Redesigning a minibinder against a Chloroflexota decarboxylase

The target was the oxo-4-hydroxy-4-carboxy-5-ureidoimidazoline decarboxylase domain-containing protein from a Chloroflexota bacterium.

Target sequence: MSDDLRSVFERSPTLLERLIPRLTADDSPEDVVEKTRVIIEELPETDQIAILEAHPRIGAPVSTLSEPSRREQGAEAEASVLRELMTLQAQYERAFGFRFVVFVAGRSKEQLLPVLRERLTRSRHAELRAGIDAFLAISLDRLRKARAEAR

Starting binder sequence: NSNVFFFISILKYLRERYAEALEKVKKSGKITEKSRKELRQLYEQMQQTAANFAKAKRAEKKQ

Co-folded model of the target and the binder:
Amino acid sequence: MSDDLRSVFERSPTLLERLIPRLTADDSPEDVVEKTRVIIEELPETDQIAILEAHPRIGAPVSTLSEPSRREQGAEAEASVLRELMTLQAQYERAFGFRFVVFVAGRSKEQLLPVLRERLTRSRHAELRAGIDAFLAISLDRLRKARAEAR
Amino acid sequence: NSNVFFFISILKYLRERYAEALEKVKKSGKITEKSRKELRQLYEQMQQTAANFAKAKRAEKKQ
């Protein structure tokens, strides 16, 4: 189990409590995610925010990460993108009161910069929904991959 | 079409929560109505999840 899912269950135990009785052995990944969506839409905003807060920031080192030892120009350009990404995520959290969550879908961190800038222009309500939609998309992708790997 | 790994993940989490709840009871030396309810709910969730895991595992083998 990914640390993100464990963190979600810890931060919003009501989600799991309501989901378990609705799960069946025959559920597809899509079935699980749709059931989860319905439950989340009925949860108080505080629980929905807790789901978003369970996700690590994009590009953040865990607080103890060592600096890379590489001294190439590509590594410095990468570091600049990461610093801007962290700055924008901090602005996002200050503006909305919850973490920026996005389903990366193969995009580079540099490609996420304009995404984050655009989402900063949206309403708080729109962003809460976008974050939950991203969580569900991430969950669907992980469930599909886990099923494929079980073979 | 089963989510065997998802059920395993849920079971692992629930077992940890159950162990934590039991440890609270041991430290307090008392079983309150609140702690009894919590332990019962966790146990029931584990039973439901384990049943779904077993069914999903059997369905995998039939394929």

However plausible they seem, the structures and binding effects described here were all computed rather than measured.

The first round changed the binder's Ser9 to Gly, and predicted affinity held about level. The serine, on the first helix, had rested against target Met1, while glycine only grazed target Leu5. That serine contact seemed dispensable, but the starting design remained the baseline.

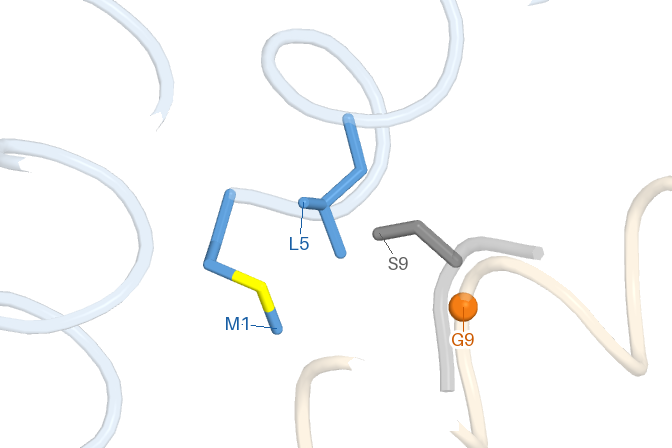
Binder Ser9 to Gly is shown with the old side chain in gray, the new residue in orange, and target Met1 and Leu5 in blue. Each close-up shows one of several predicted models, with close polar atoms joined by dashes; only those that persist from model to model count as bonds in the text.

Round two changed Gln45 to Glu on the binder's second helix, and predicted affinity fell sharply. The glutamine had lain against target Ile20, and the variant could not be placed reliably. Glutamate has nearly the same shape, so its charge was the likely problem, perhaps through repulsion from target Glu17.

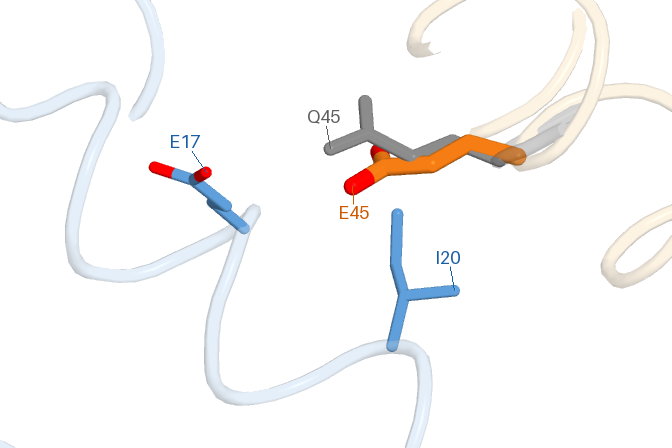
Binder Gln45 to Glu is overlaid on the earlier pose beside target Glu17 and Ile20.

Round three paired Ser2 to Asn with Ser9 to Ala in the binder, for a predicted loss. Ser2, in a loop, had brushed target Ala25 and Arg147, and Ser9 had met target Met1. No dependable binding arrangement emerged, and neither substitution could be singled out.

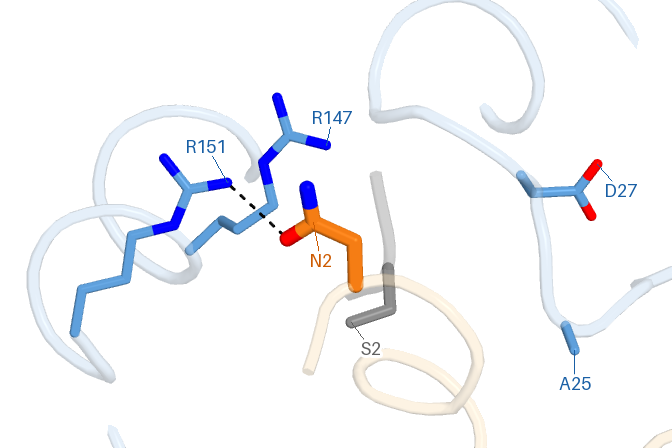
Binder Ser2 to Asn appears with target Ala25, Asp27, Arg147 and Arg151.

In round four, changing binder Ser9 to Lys was predicted to impair binding. The variant's position on the target was uncertain. Since glycine had been tolerated, a long, charged side chain may simply have fitted poorly beside target Met1.

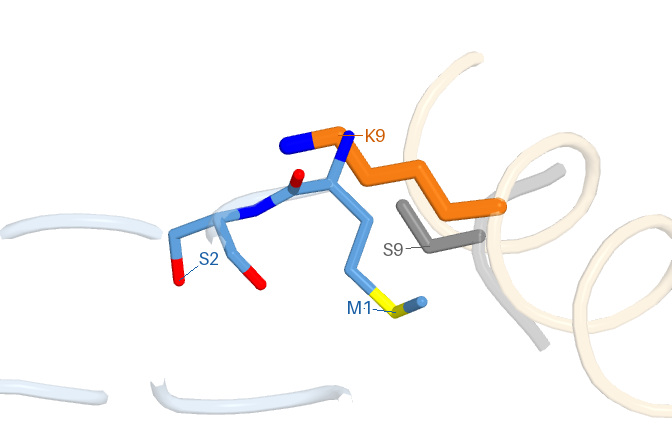
Binder Ser9 to Lys is overlaid on the earlier pose near target Met1 and Ser2.

Round five combined Phe6 to Leu with Glu38 to Thr, and this binder was predicted to bind better. Phenylalanine had touched target Leu23, Val32 and Leu143, of which the smaller leucine kept only Val32. Elsewhere on the first helix, Phe5 reached target Met1, Ile10 reached target Phe9, and Arg17 formed a salt bridge with target Glu10. Removing the ring may have let that helix settle differently. Position 38 had no lasting contact either way, although losing its negative charge could also have mattered. Both substitutions entered the baseline.

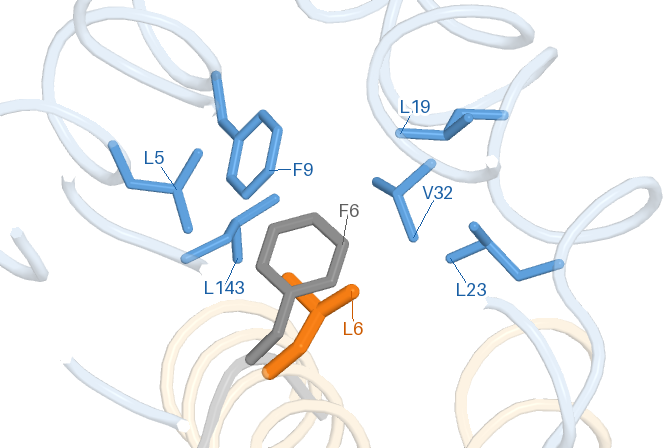
Binder Phe6 to Leu is shown among target Leu5, Phe9, Leu19, Leu23, Val32 and Leu143.

Round six, binder Gln41 to Glu with Lys55 to Gly, was predicted to diminish binding. Gln41 had skimmed target Glu17, so the substitution brought negative charges together. Further along the second helix, glycine gave up most of the lysine's contact with target Ala25, and glycine also tends to loosen helices. Either change could have been responsible, and neither was kept.

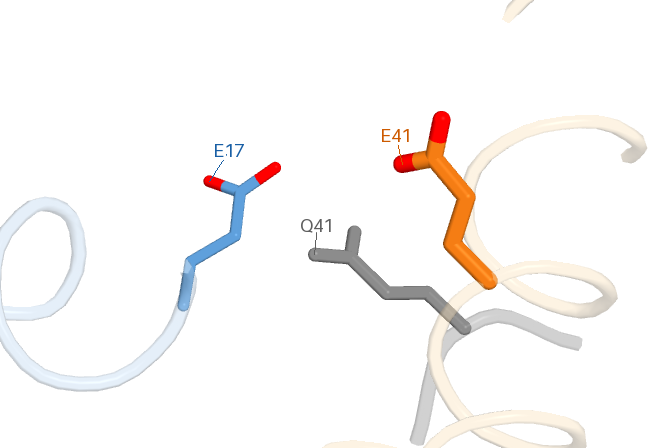
Binder Gln41 to Glu is shown beside target Glu17.

In round seven, binder Tyr13 to Ala and Gln41 to Leu brought a large predicted loss. The tyrosine had spanned target Arg6, Phe9, Glu10 and Leu16, a surface that alanine's methyl group could hardly cover, whereas Gln41 had scarcely reached target Glu17. Losing the ring was the likelier cause, but the substitutions came together and yielded no trustworthy structure of the complex.

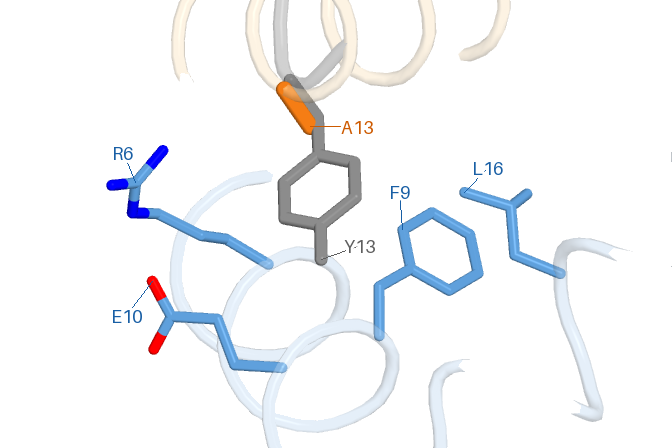
Binder Tyr13 to Ala is overlaid on the earlier pose with target Arg6, Phe9, Glu10 and Leu16.

Round eight changed binder Arg17 to Gln and Gln48 to Glu, and predicted affinity fell steeply. Glutamine at 17 removed a positive charge near target Arg6 but sacrificed the salt bridge to target Glu10. Glutamate at 48 no longer held against target Ile20, a nonpolar side chain with nothing to offer a charge. The whole binder shifted, and its Phe7 came away from target Leu23.

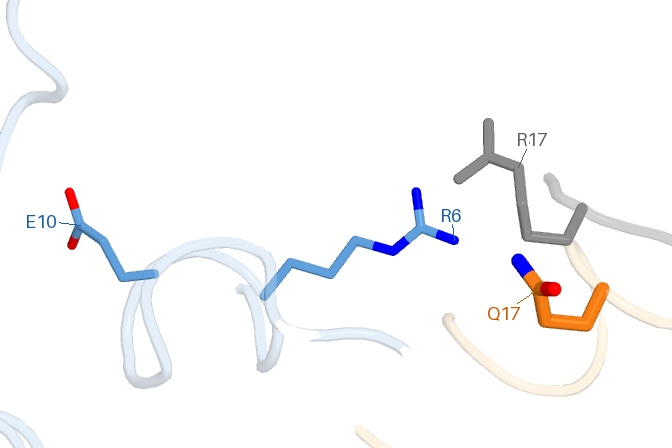
Binder Arg17 to Gln appears with target Arg6 and Glu10.

Round nine tried binder Ser2 to Ala with Gln45 to Glu, and the result was predicted to bind worse. Alanine kept the loop's contact with target Arg147 and added target Pro29, while glutamate still lay against target Ile20. However, binder Arg17 lost its salt bridge to target Glu10. The outcome echoed the earlier glutamate at 45, though the local contacts did not explain it.

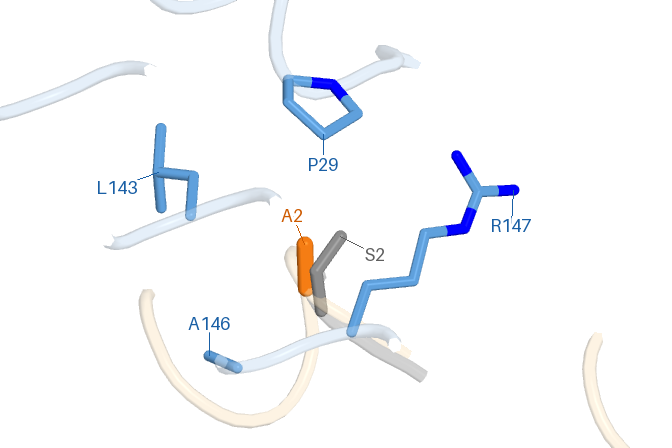
Binder Ser2 to Ala is shown near target Pro29, Leu143, Ala146 and Arg147.

Round ten tested binder Ser2 to Asn alone and gave a predicted loss. Both residues touched target Arg147, but binder Phe5, Leu6 and Ile10 parted from target Met1, Val32 and Phe9, respectively. The effect may have been indirect, through how the first helix was seated.

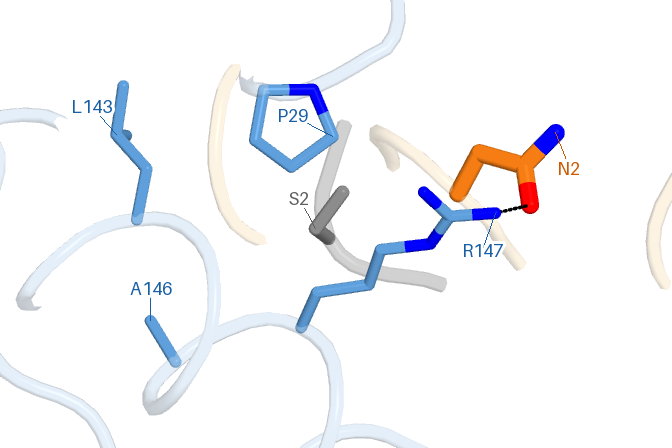
Binder Ser2 to Asn is shown near target Pro29, Leu143, Ala146 and Arg147.

In round eleven, binder Asn1 to Trp and Asn52 to Phe were predicted to impair binding severely. Asn1 had only brushed target Arg147, but Asn52 had touched target Thr24 and hydrogen-bonded to the backbone of target Leu23. A phenylalanine side chain cannot make that bond. With two bulky additions and no reliable placement, the cause stayed unresolved.

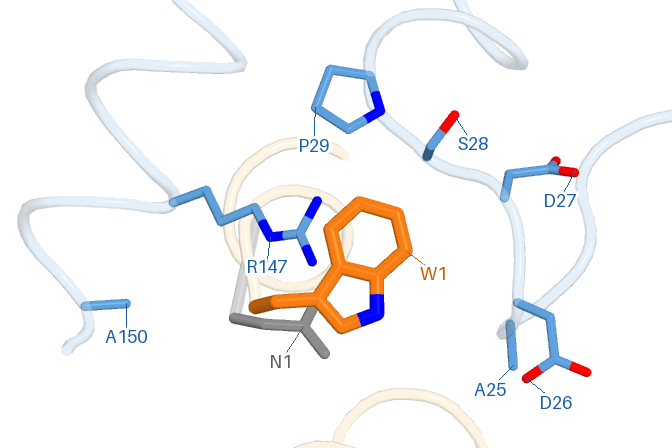
Binder Asn1 to Trp appears with target Ala25 through Pro29, Arg147 and Ala150.

Round twelve changed binder Asn3 to His and Gln48 to Asn, for another large predicted loss. Asn3 had hydrogen-bonded to the target backbone at Ala25 and Asp27. Histidine leaned against target Asp27 and Ser28 but kept only the bond to Asp27. At 48, the shorter amide lost its hold on target Ile20. Either position may have depended on a side chain of just the right reach.

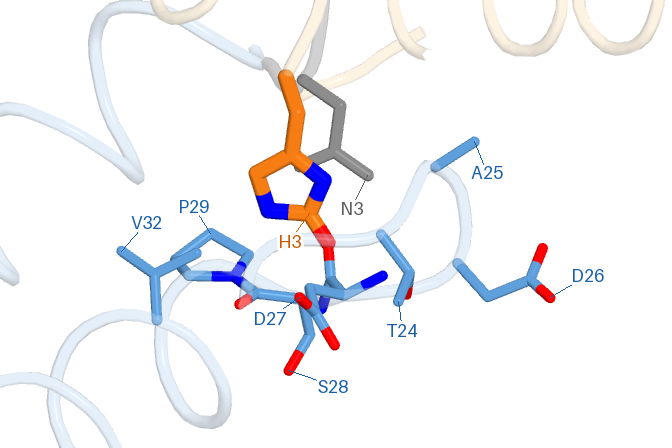
Binder Asn3 to His is shown with target Thr24 through Pro29 and Val32.

With binder Leu14 to Val and Arg17 to Glu in round thirteen, predicted affinity fell. Leucine had lightly touched target Leu16 and Ile20, and valine grazed only the latter. The charge reversal traded a salt bridge with target Glu10 for one with target Arg6. The new pairing apparently did not offset the other changes, which included valine's poorer fit to a helix.

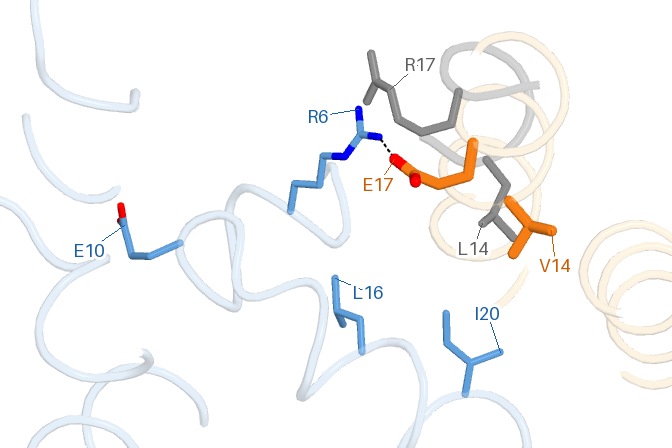
Binder Arg17 to Glu and Leu14 to Val appear with target Arg6, Glu10, Leu16 and Ile20.

Round fourteen changed only binder Asn52 to Arg, which was predicted to diminish binding. The hydrogen bond to the backbone of target Leu23 and the contact with target Thr24 gave way to glancing contacts with target Ile20 and Leu23, and the binder shifted. This suggested that a compact amide suited the site better than a long, charged side chain. The round-five design was still the baseline.

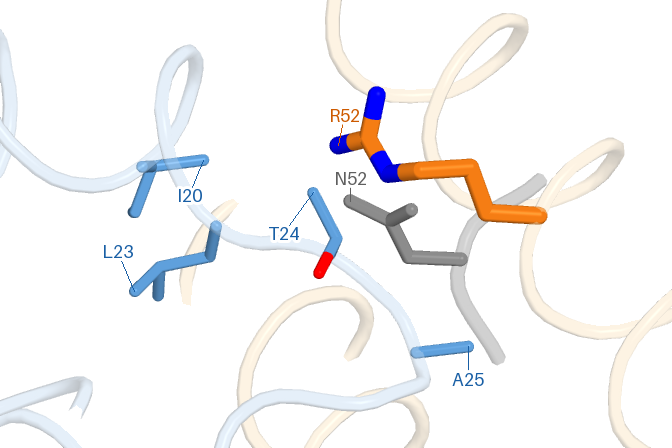
Binder Asn52 to Arg is shown beside target Ile20, Leu23, Thr24 and Ala25.

Round fifteen changed binder Gln41 to Phe, and predicted affinity rose. Where glutamine had hardly reached target Glu17, the ring lay against both that residue and target Pro21. Aromatic rings often sit well against proline, which may explain the gain. Binder Tyr13 and Leu14 also closed onto target Ile20. Meanwhile, the contacts with target Met1, Val32 and Phe9 that had vanished in round ten vanished here too, so their loss alone was a poor guide to outcome. This design became the baseline.

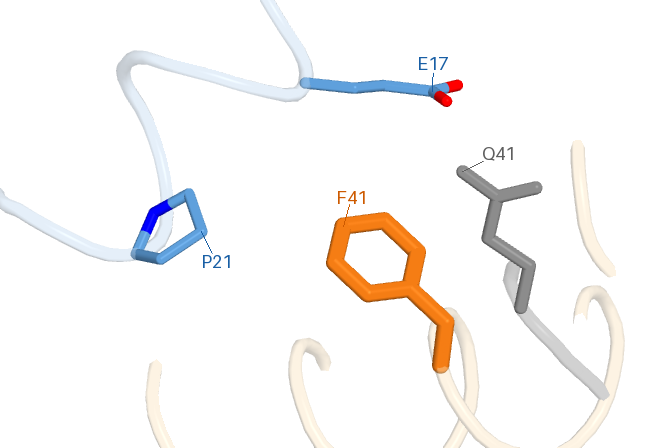
Binder Gln41 to Phe is shown with target Glu17 and Pro21.

In round sixteen, binder Ser9 to Ala with Tyr43 to Lys was predicted to bind far worse. Alanine lost the serine's contact with target Met1, while position 43 had no consistent target contact before or after. Binder Phe41 left target Pro21, and binder Arg17 lost the salt bridge it had by then formed with target Glu17. Tyr43 may have supported the binder's own fold, but alanine at 9 had also appeared in an earlier predicted loss.

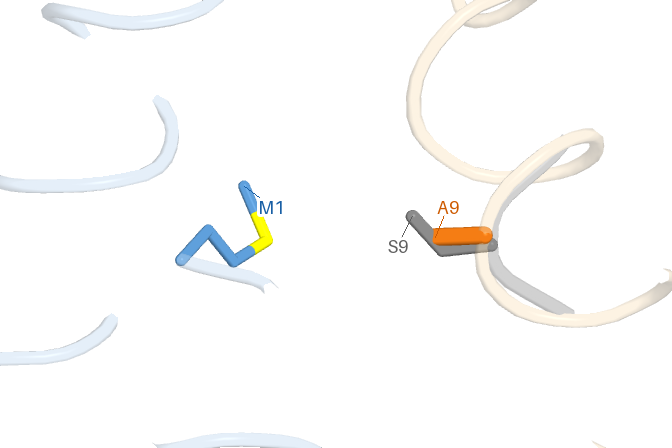
Binder Ser9 to Ala appears beside target Met1.

Round seventeen joined binder Ile10 to Val with Ala50 to Ser, a pair predicted to boost binding. Valine, one carbon smaller, kept the contact with target Ile20 and added target Leu5. Binder Phe5 regained target Met1, and binder Glu20 formed a salt bridge with target Arg6. The trim may have seated the first helix more snugly. Position 50 stayed clear of steady contact, though an indirect contribution could not be excluded. Both substitutions were carried into the baseline.

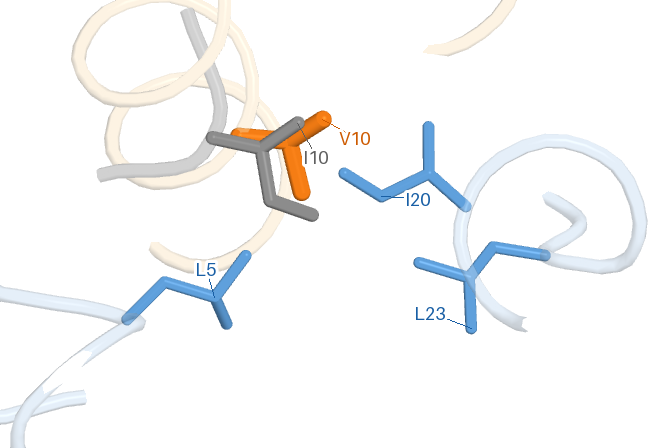
Binder Ile10 to Val is shown among target Leu5, Ile20 and Leu23.

Round eighteen changed binder Gln45 to Asn and Glu60 to Ala, with a predicted loss. In this baseline Gln45 rested on target Pro21, whereas the shorter asparagine met target Ile20. Binder Tyr13 also stopped packing against target Glu17. Position 60 made no lasting contact in either form, which pointed toward position 45 without isolating it.

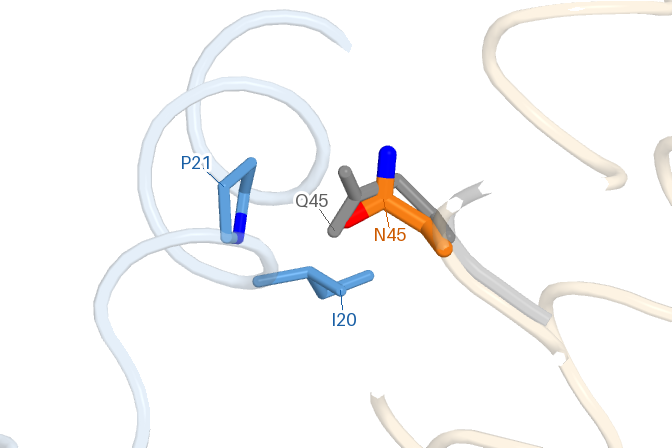
Binder Gln45 to Asn appears with target Ile20 and Pro21.

The best design overall came from round seventeen and carried Phe6 to Leu, Ile10 to Val, Glu38 to Thr, Gln41 to Phe and Ala50 to Ser. It was predicted to bind far better than the starting binder, and its interface was modelled with confidence.

Final binder sequence: NSNVFLFISVLKYLRERYAEALEKVKKSGKITEKSRKTLRFLYEQMQQTSANFAKAKRAEKKQ

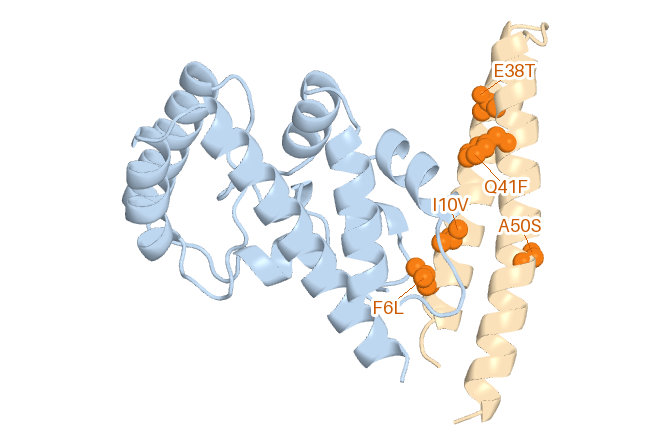
The whole final complex is shown with the target in pale blue, the binder in pale orange, and side chains that differ from the start as orange spheres.

So what did this target want from a binder? The predictions favored nonpolar contacts bordered by well-placed polar groups. On the binder's first helix, that meant aromatic Phe5 against target Met1, Ala146 and Ala150, Phe7 along target Leu23 to Ala25, and Val10, Tyr13 and Leu14 around target Ile20. Smaller hydrophobic residues at binder positions 6 and 10 were favored, though each arrived with a second substitution. On the second helix, the clearest single lesson was an aromatic ring at 41 against target Glu17 and Pro21, with neutral glutamines retained at 45 and 48.

Around those contacts, the predictions favored asparagines at binder positions 3 and 52 for hydrogen bonds to the target backbone, along with binder Arg17 facing target Glu17 and binder Glu20 facing target Arg6. Single substitutions in the binder argued against asparagine at 2, lysine at 9, glutamate at 45 and arginine at 52. Paired substitutions suggested, less firmly, avoiding negative charge at 41 and 48 and preserving the ring of Tyr13.